Designing a minibinder against glycine cleavage system H protein

Our target is the glycine cleavage system H protein from leotiomyceta: MSFAAARIASPLRSAFVAAPKVRVCSSSLRTASKPAWNAFSNTRRGFSQSTFWQAKKYTEQHEWVELSADNKTATIGITEYAANALGDVVYIELPSVDASVTAGETIGAVESVKSASDILSPVSGTVVETNTVLEDKPKTVNDSPEADGWFVKVEVTNPSELDGLMDEASYKASLEEDE

We start from this minibinder: DLRRLLEEIEERMGYLVRRMIKLEREIEEYRRRGGGGSEEYRKAIKEFRRTRRAFRAFQEYRPEVEERLERAQQ

The two are predicted to dock like this:
């Protein structure tokens, strides 16, 4: 049992590489560049992800933000931890398209069977899209919080606002201190 | 389990009703004091409307859970 769990961990590591489709995007123009630069180069799947999307950043209020590679558009949602803590999400209030938002201000709200939570924007900008699936299927937030359960896309005015946010490792460490 | 989920839904709906009642009293007090242009009055109206929309969403969700529970008990 415990030994099988160790071997099963290999599938979890495969899940870390879960985007084979993204890999196809980088196959056309590879050089031999990496492990050197790179560990992180545009010639590898991990680097391909970095090239097209920046790694998610996190707030202490359990929002995630994912900035496009060109620094123009941020996608915002709540973490799996937050979604699990809320329980079944029943209602979501989202901002209007074209609304101006400021980092740290409330942009929406989630009502669940256990509680309500405000959604704070991690960035300043203008709302360019909202996830209209959530109007009909709010439980998408529970099912896929960090992918299909995104809330809004914002055209950012100041991408440097993300510099002060936590990366995934820091965020997960903060959850272990959850006092 | 579906029974506990239904209890949570009912408890949350009760909370939302009490919240709406409290907000209605606050809104009426602002009106009586002639505060109908104040920021606090506008926030109370907005919060009341949001709370009512959330309550309506629970009104739609509750019967779905009730039906699932009934099927599970047959």
């Amino acid at each position: 049992m415990s030994f099988a769990a160790a071997r099963i961990a290999s599938p979890l590591r495969s899940a870390f590489v879960a985007a084979p489709k993204v890999r196809v995007c980088s196959s056309s123009l590879r050089t031999a560049s990496k492990p050197a630069w790179n560990a992180f180069s545009n010639t590898r799947r991990g680097f391909s992800q970095s090239t097209f999307w920046q790694a998610k950043k996190y707030t202490e209020q359990h929002e995630w933000v994912e900035l496009s590679a060109d620094n123009k558009t941020a996608t915002i949602g709540i973490t799996e931890y937050a979604a699990n803590a809320l329980g079944d999400v029943v209602y979501i209030e989202l901002p209007s398209v074209d609304a101006s938002v400021t980092a740290g201000e409330t942009i929406g709200a989630v009502e669940s069977v256990k509680s309500a939570s405000d959604i704070l924007s991690p960035v300043s900008g203008t709302v360019v899209e909202t996830n209209t699936v959530l109007e009909d299927k709010p439980k998408t937030v529970n099912d896929s919080p960090e992918a299909d359960g995104w809330f809004v896309k914002v055209e950012v005015t100041n991408p440097s606002e993300l510099d002060g946010l936590m990366d995934e490792a820091s965020y997960k460490a903060s959850l272990e201190e959850d006092e | 389990d579906l029974r506990r989920l239904l209890e949570e839904i009912e408890e949350r709906m009760g909370y939302l009703v009490r919240r709406m009642i409290k907000l209605e009293r606050e809104i009426e007090e602002y009106r009586r004091r002639g505060g109908g242009g104040s920021e606090e009055y506008r926030k109370a109206i907005k919060e009341f409307r949001r709370t009512r929309r959330a309550f309506r969403a629970f009104q739609e969700y509750r019967p779905e859970v009730e039906e699932r529970l009934e099927r599970a008990q047959q």

Every structure and every effect on binding here is computed, and none is measured.

We begin on the binder's second helix with Arg53Pro, and the predicted call is worse. Arg53 lies against the target's Tyr91, hydrogen bonds to it, and forms a salt bridge with the target's Glu93. Proline can make neither polar link and tends to kink a helix, which may be why this mutant cannot be placed reliably. The starting design remains the running best.

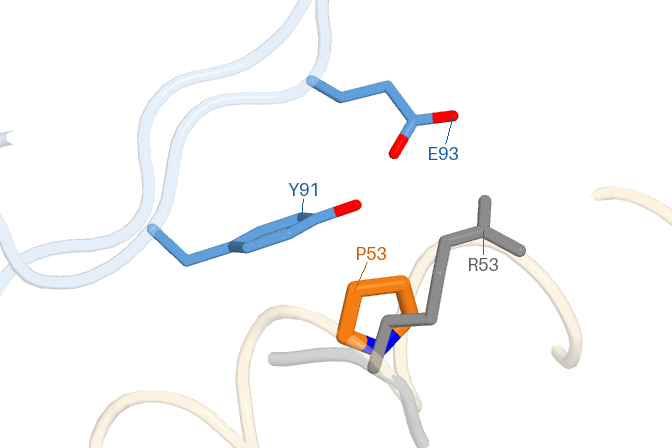
Arg53Pro beside the target's Tyr91 and Glu93, with the old side chain gray, the new one orange and target residues blue. Each close-up shows one of several predicted models, with close polar atoms joined by dashes; only those that persist from model to model count as bonds in the text.

Arg50Pro/Ala54Leu is likely a large setback. On the second helix, Arg50 only grazes the target's Glu93 and Ala109, while Ala54 nestles against its Tyr91 and Glu111. No convincing complex emerges. Proline may distort the helix, or leucine may crowd a tight spot, and we cannot separate the two.

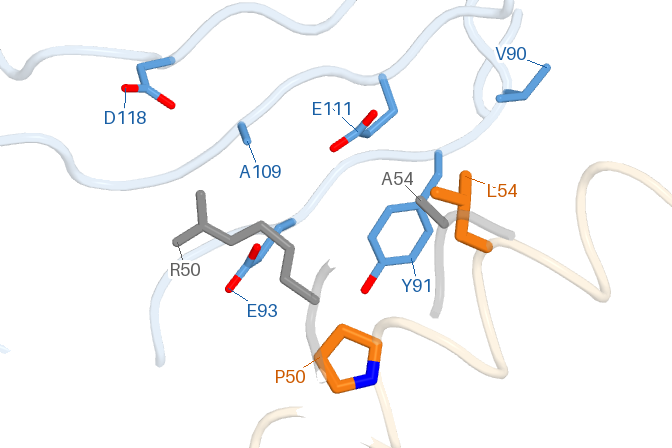
Arg50Pro/Ala54Leu among the target's Tyr91, Glu93, Ala109 and Glu111.

Carrying Lys43Glu, the binder is expected to attach with about equal firmness. Neither side chain at this second-helix position keeps contact with the target, which fits the charge reversal mattering little. We stay with the starting design.

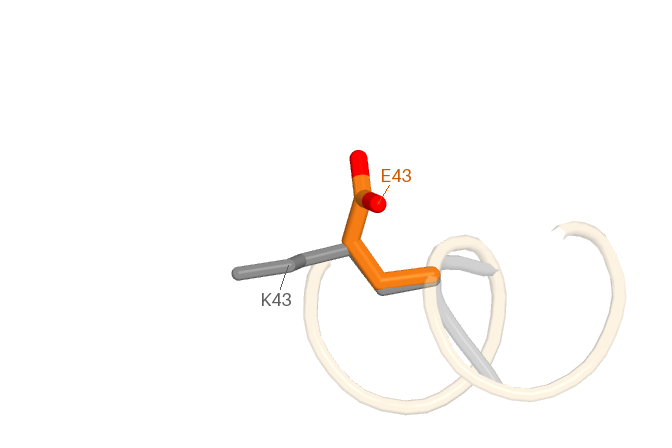
Lys43Glu, with no target residue near enough to draw.

The Leu16Lys/Ala54Leu/Phe58Tyr mutant is compared with the running best, and its predicted binding is far worse. Leu16, on the first helix, brushes the target's Glu111, which the binder's Ala54 also touches. Phe58, on the second, covers the target's Val90, Ser112 and Val113. The mutant has no trustworthy placement, and added charge, bulk or polarity could each be responsible.

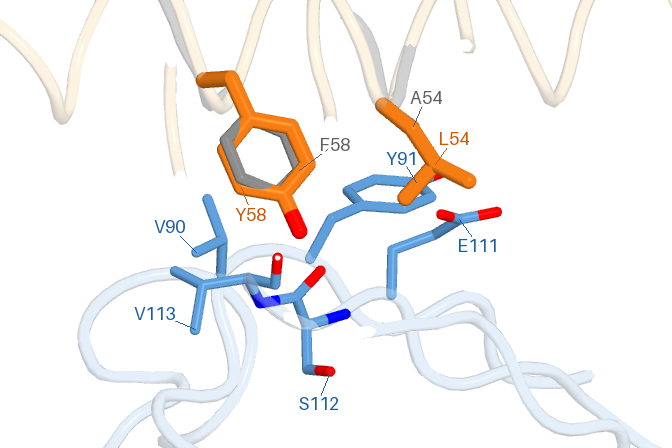
Ala54Leu and Phe58Tyr with the target's Val90, Tyr91, Glu111, Ser112 and Val113.

For Leu16Trp alone, the computed call is far worse. Leucine's light touch on the target's Glu111 gives way to a complex too uncertain to read. Perhaps the large indole ring fits poorly at this edge of the interface.

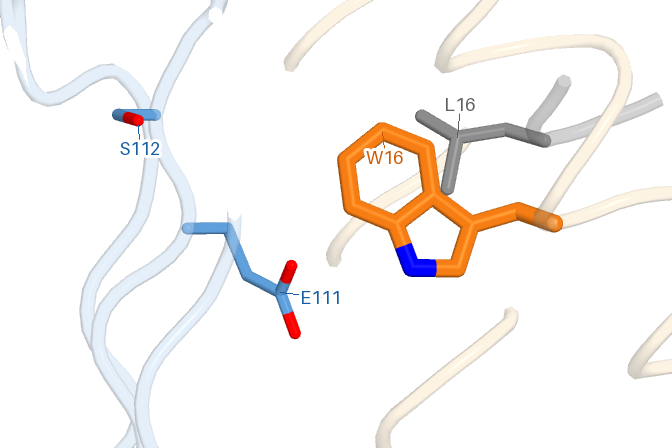
Leu16Trp near the target's Glu111 and Ser112.

Leu23Phe/Lys43Glu/Arg49Glu is likely an improvement. Position 23 is on the first helix, the others are on the second, and none holds a target contact before or after. The binder does shift on the target, but the contacts do not explain the gain. Lys43Glu did little alone, and we cannot credit any single replacement. All three go forward in the new running best.

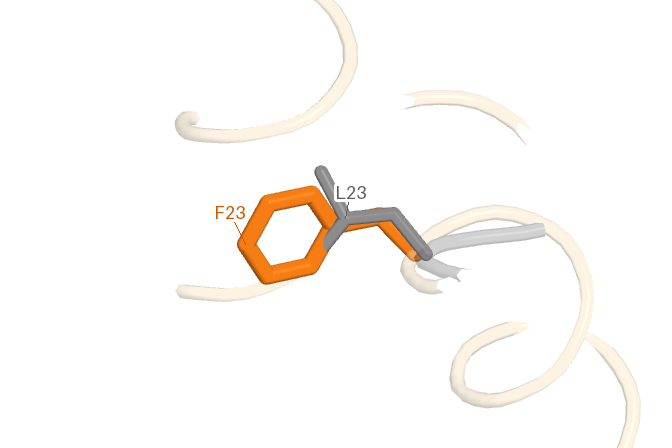
Leu23Phe, with no target residue within drawing range.

With Ile21Gln/Lys22Ile/Phe58Met, the binder is predicted to attach less firmly. The two first-helix positions make no lasting target contact. Met58 keeps the target's Val90 and Val113 but loses Ser112, and the binder moves. Its Glu8 and Ile9 now meet the target's Lys114 and Val113, respectively, and its Arg50 pairs with the target's Glu93, yet its Ala54 and Ala57 leave the target's Tyr91. A flat, rigid ring may seat this helix better than flexible methionine does.

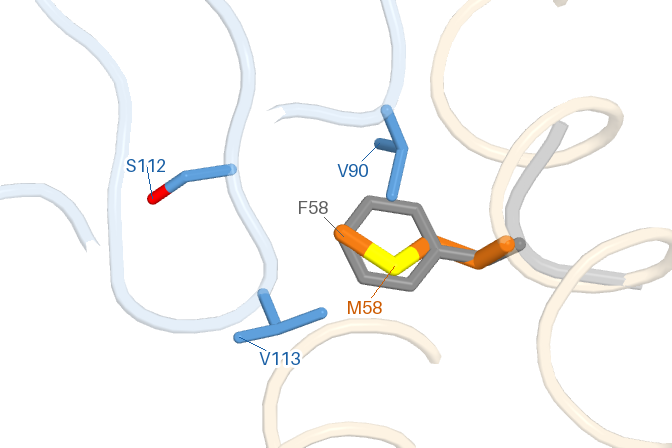
Phe58Met with the target's Val90, Ser112 and Val113.

Set against the running best, Glu8Gln/Lys46Tyr is predicted to bind better. On the first helix, Glu8 only skims the target's Val113 and Lys114, whereas Gln8 rests on that valine. On the second, Tyr46 lightly reaches the target's Glu93, where lysine had no stable contact, and the binder repositions. A neutral amide may be more comfortable than a carboxylate beside valine, although either replacement could carry the gain. We keep both.

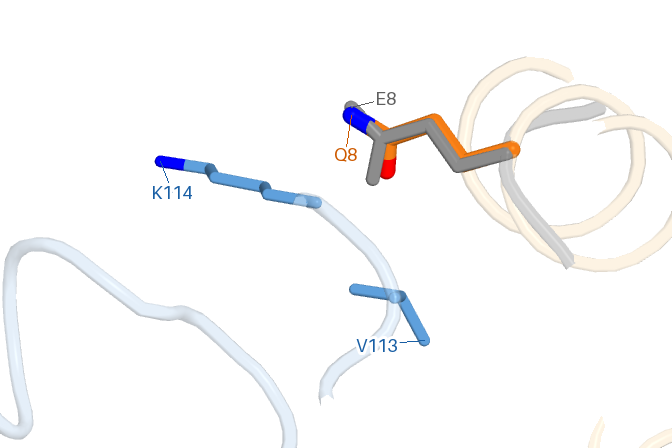
Glu8Gln beside the target's Val113 and Lys114.

For Met20Arg, the predicted call is better. Neither residue at this first-helix position touches the target steadily, so direct contacts offer no explanation. Extra positive charge might suit the acidic target surface from a distance. Arg20 joins the running best.

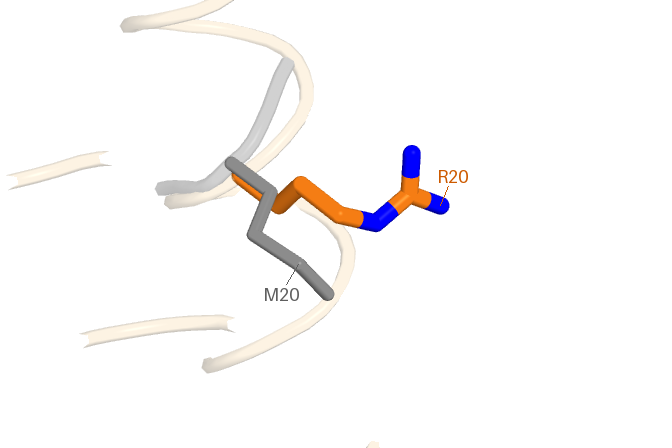
Met20Arg, with no target residue close enough to appear.

Leu16Trp/Gly35Leu/Glu66Gln is likely a major setback. Binder positions 35, in the loop, and 66, on the second helix, have no regular target contact either way. Trp16 presses on the target's Glu111, which leucine merely brushed, and a salt bridge that the running best makes from its Arg19 to that glutamate disappears. Trading a charged partner for a bulky ring seems a poor bargain for a carboxylate.

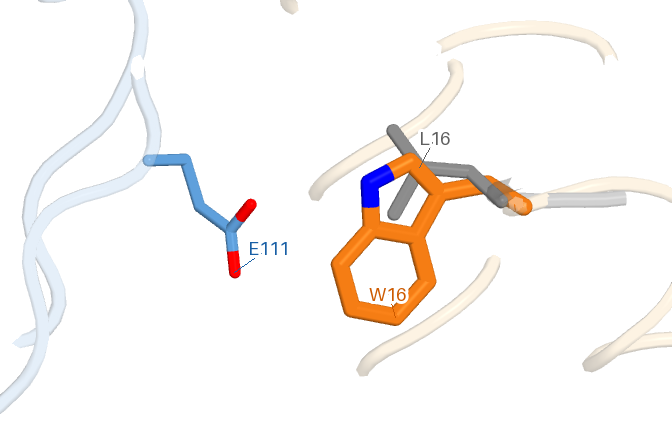
Leu16Trp next to the target's Glu111.

Carrying Arg33Gln/Ala54Ile, the binder is expected to hold less firmly. Position 33, on the first helix, engages the target in neither form. Ile54 touches the target's Tyr91 and Glu111 as alanine did, but the binder shifts. Its Arg50 gains a salt bridge to the target's Glu93, while its Arg53 and Arg19 lose theirs to Glu93 and Glu111. The branched side chain plausibly pushes the helix out of place.

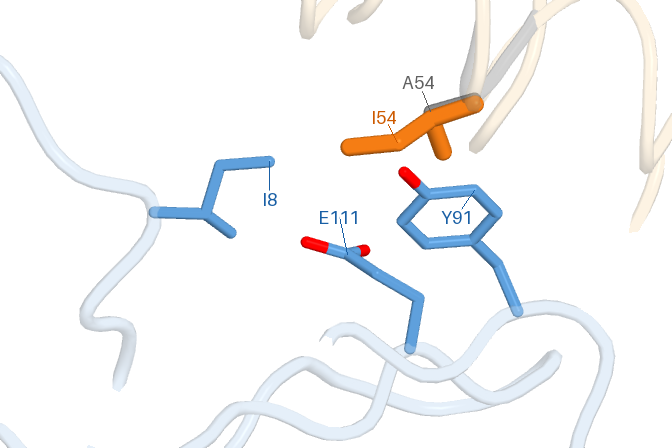
Ala54Ile with the target's Tyr91 and Glu111.

We compare Gln8His/Tyr61Asn with the running best, and its computed binding is far worse. Gln8 was resting on the target's Val113. Tyr61, on the second helix, was lying against the target's Asp88, Val90 and Lys139 and hydrogen bonding to the aspartate. The mutant finds no dependable position. Asparagine is probably too short to do tyrosine's job, though histidine may share the blame.

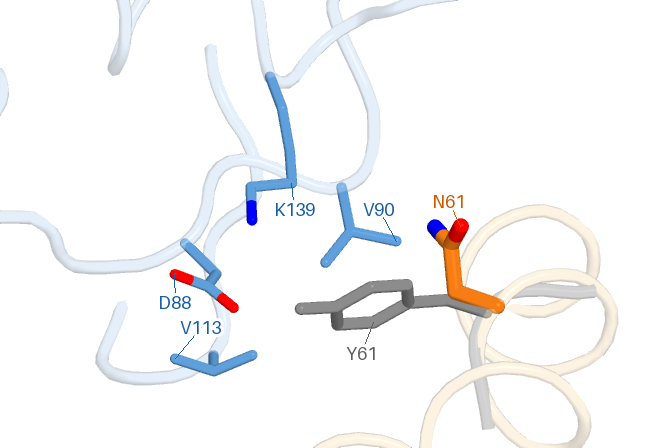
Tyr61Asn among the target's Asp88, Val90, Val113 and Lys139.

For Leu16Trp/Arg33Gln, the modelled call is far worse. Position 33 again makes no steady contact, while Trp16 both leans on and hydrogen bonds to the target's Glu111. The binder shifts, bringing its Phe58 against that glutamate, but its Arg19 and Ala54 lose their contacts there, and its Arg50 leaves the target's Glu93. The new hydrogen bond apparently cannot repay what is displaced.

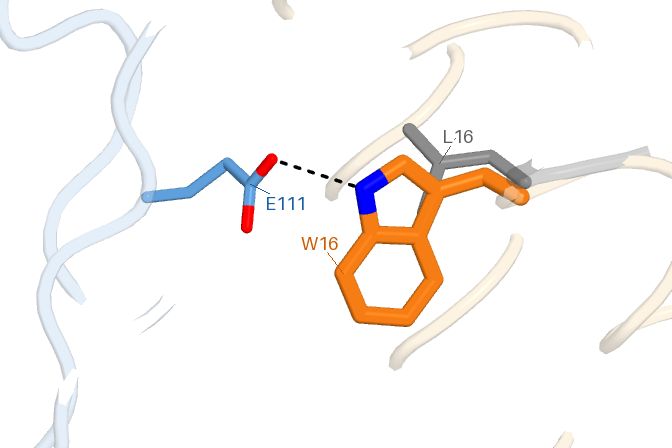
Leu16Trp and the target's Glu111.

Leu16Trp/Glu39Ala/Phe58Tyr is likely a severe setback. Position 39, on the second helix, has no persistent target contact before or after. Trp16 and Tyr58 both touch and hydrogen bond to the target's Glu111. Tyr58 also keeps the target's Val90 and bonds to its Ser112 backbone, but gives up Val113. The binder's Arg19 loses its salt bridge, and its Gln8 and Arg12 come off the target's Val113 and Ser115, respectively. Since tryptophan alone was so costly earlier, tyrosine's share is uncertain.

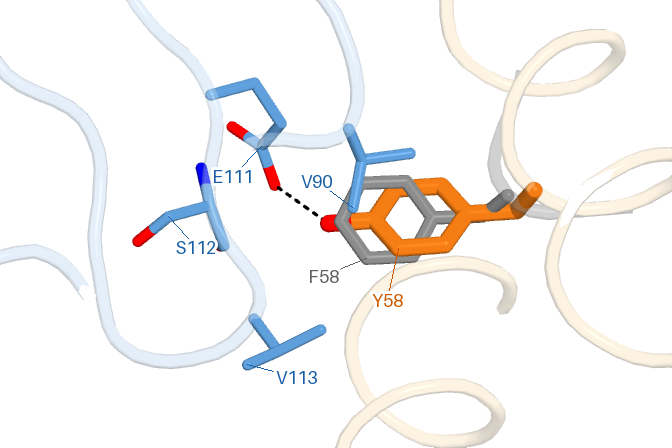
Phe58Tyr with the target's Val90, Glu111, Ser112 and Val113.

With Leu16Trp/Arg33Gln/Gly36Glu, the binder is predicted to attach far less firmly. Neither position 33 nor loop position 36 holds on to the target, before or after. Trp16 again lies against the target's Glu111, which loses the binder's Arg19 and Ala54, and the binder's Tyr61 no longer rests on the target's Asp88. The recurring loss of the Arg19 salt bridge suggests that tryptophan gets in its way.

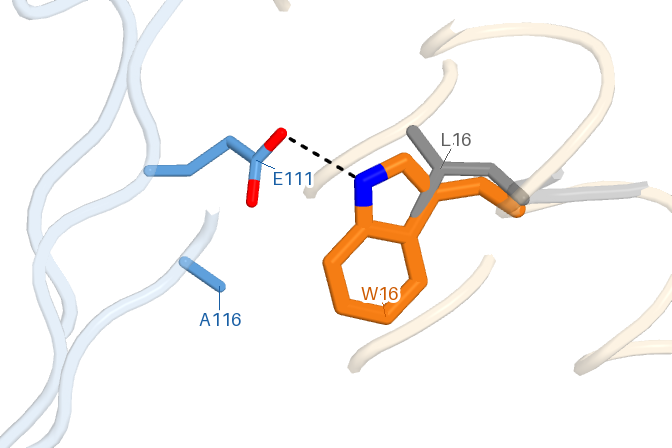
Leu16Trp near the target's Glu111 and Ala116.

The best design overall therefore carries Glu8Gln/Met20Arg/Leu23Phe/Lys43Glu/Lys46Tyr/Arg49Glu. It is predicted to bind far better than the start, with a confidently modelled interface: DLRRLLEQIEERMGYLVRRRIKFEREIEEYRRRGGGGSEEYREAIYEFERTRRAFRAFQEYRPEVEERLERAQQ

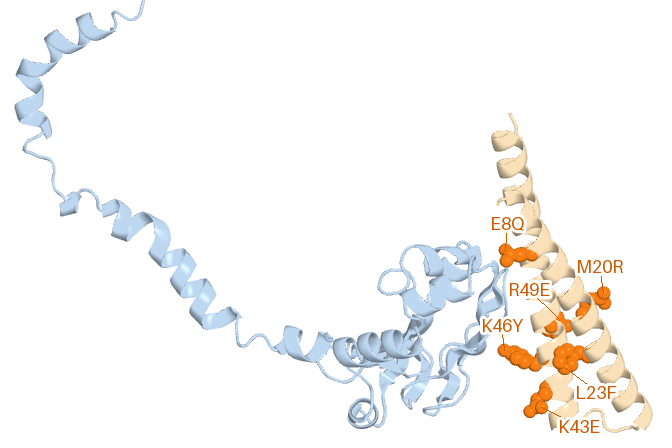
The final complex, with the target pale blue, the binder pale orange and side chains that differ from the start as orange spheres.

So what does this target want? The predictions favor nonpolar cover for its Val90 and Val113. The binder's Phe58 spans both, its Leu5 and neutral Gln8 meet Val113, and its Tyr61 meets Val90 while hydrogen bonding to the target's Asp88. They favor small residues, the binder's Ala54 and Ala57, against the target's Tyr91. They also favor arginines facing the glutamates of the target's strands: the binder's Arg12 and Arg19 for Glu111, and its Arg53 for Glu93, with its Tyr46 and Arg50 alongside. Away from direct contact, arginine is preferred to methionine at binder position 20.

On the binder, the predictions argue most directly against tryptophan at 16 and proline at 53. With less certainty, because other replacements came along, they discourage proline at 50, bulk at 54, and replacing Phe58 or Tyr61. Above all, they favor preserving the existing salt bridges and close fit over crowding new contacts onto the target's Glu111.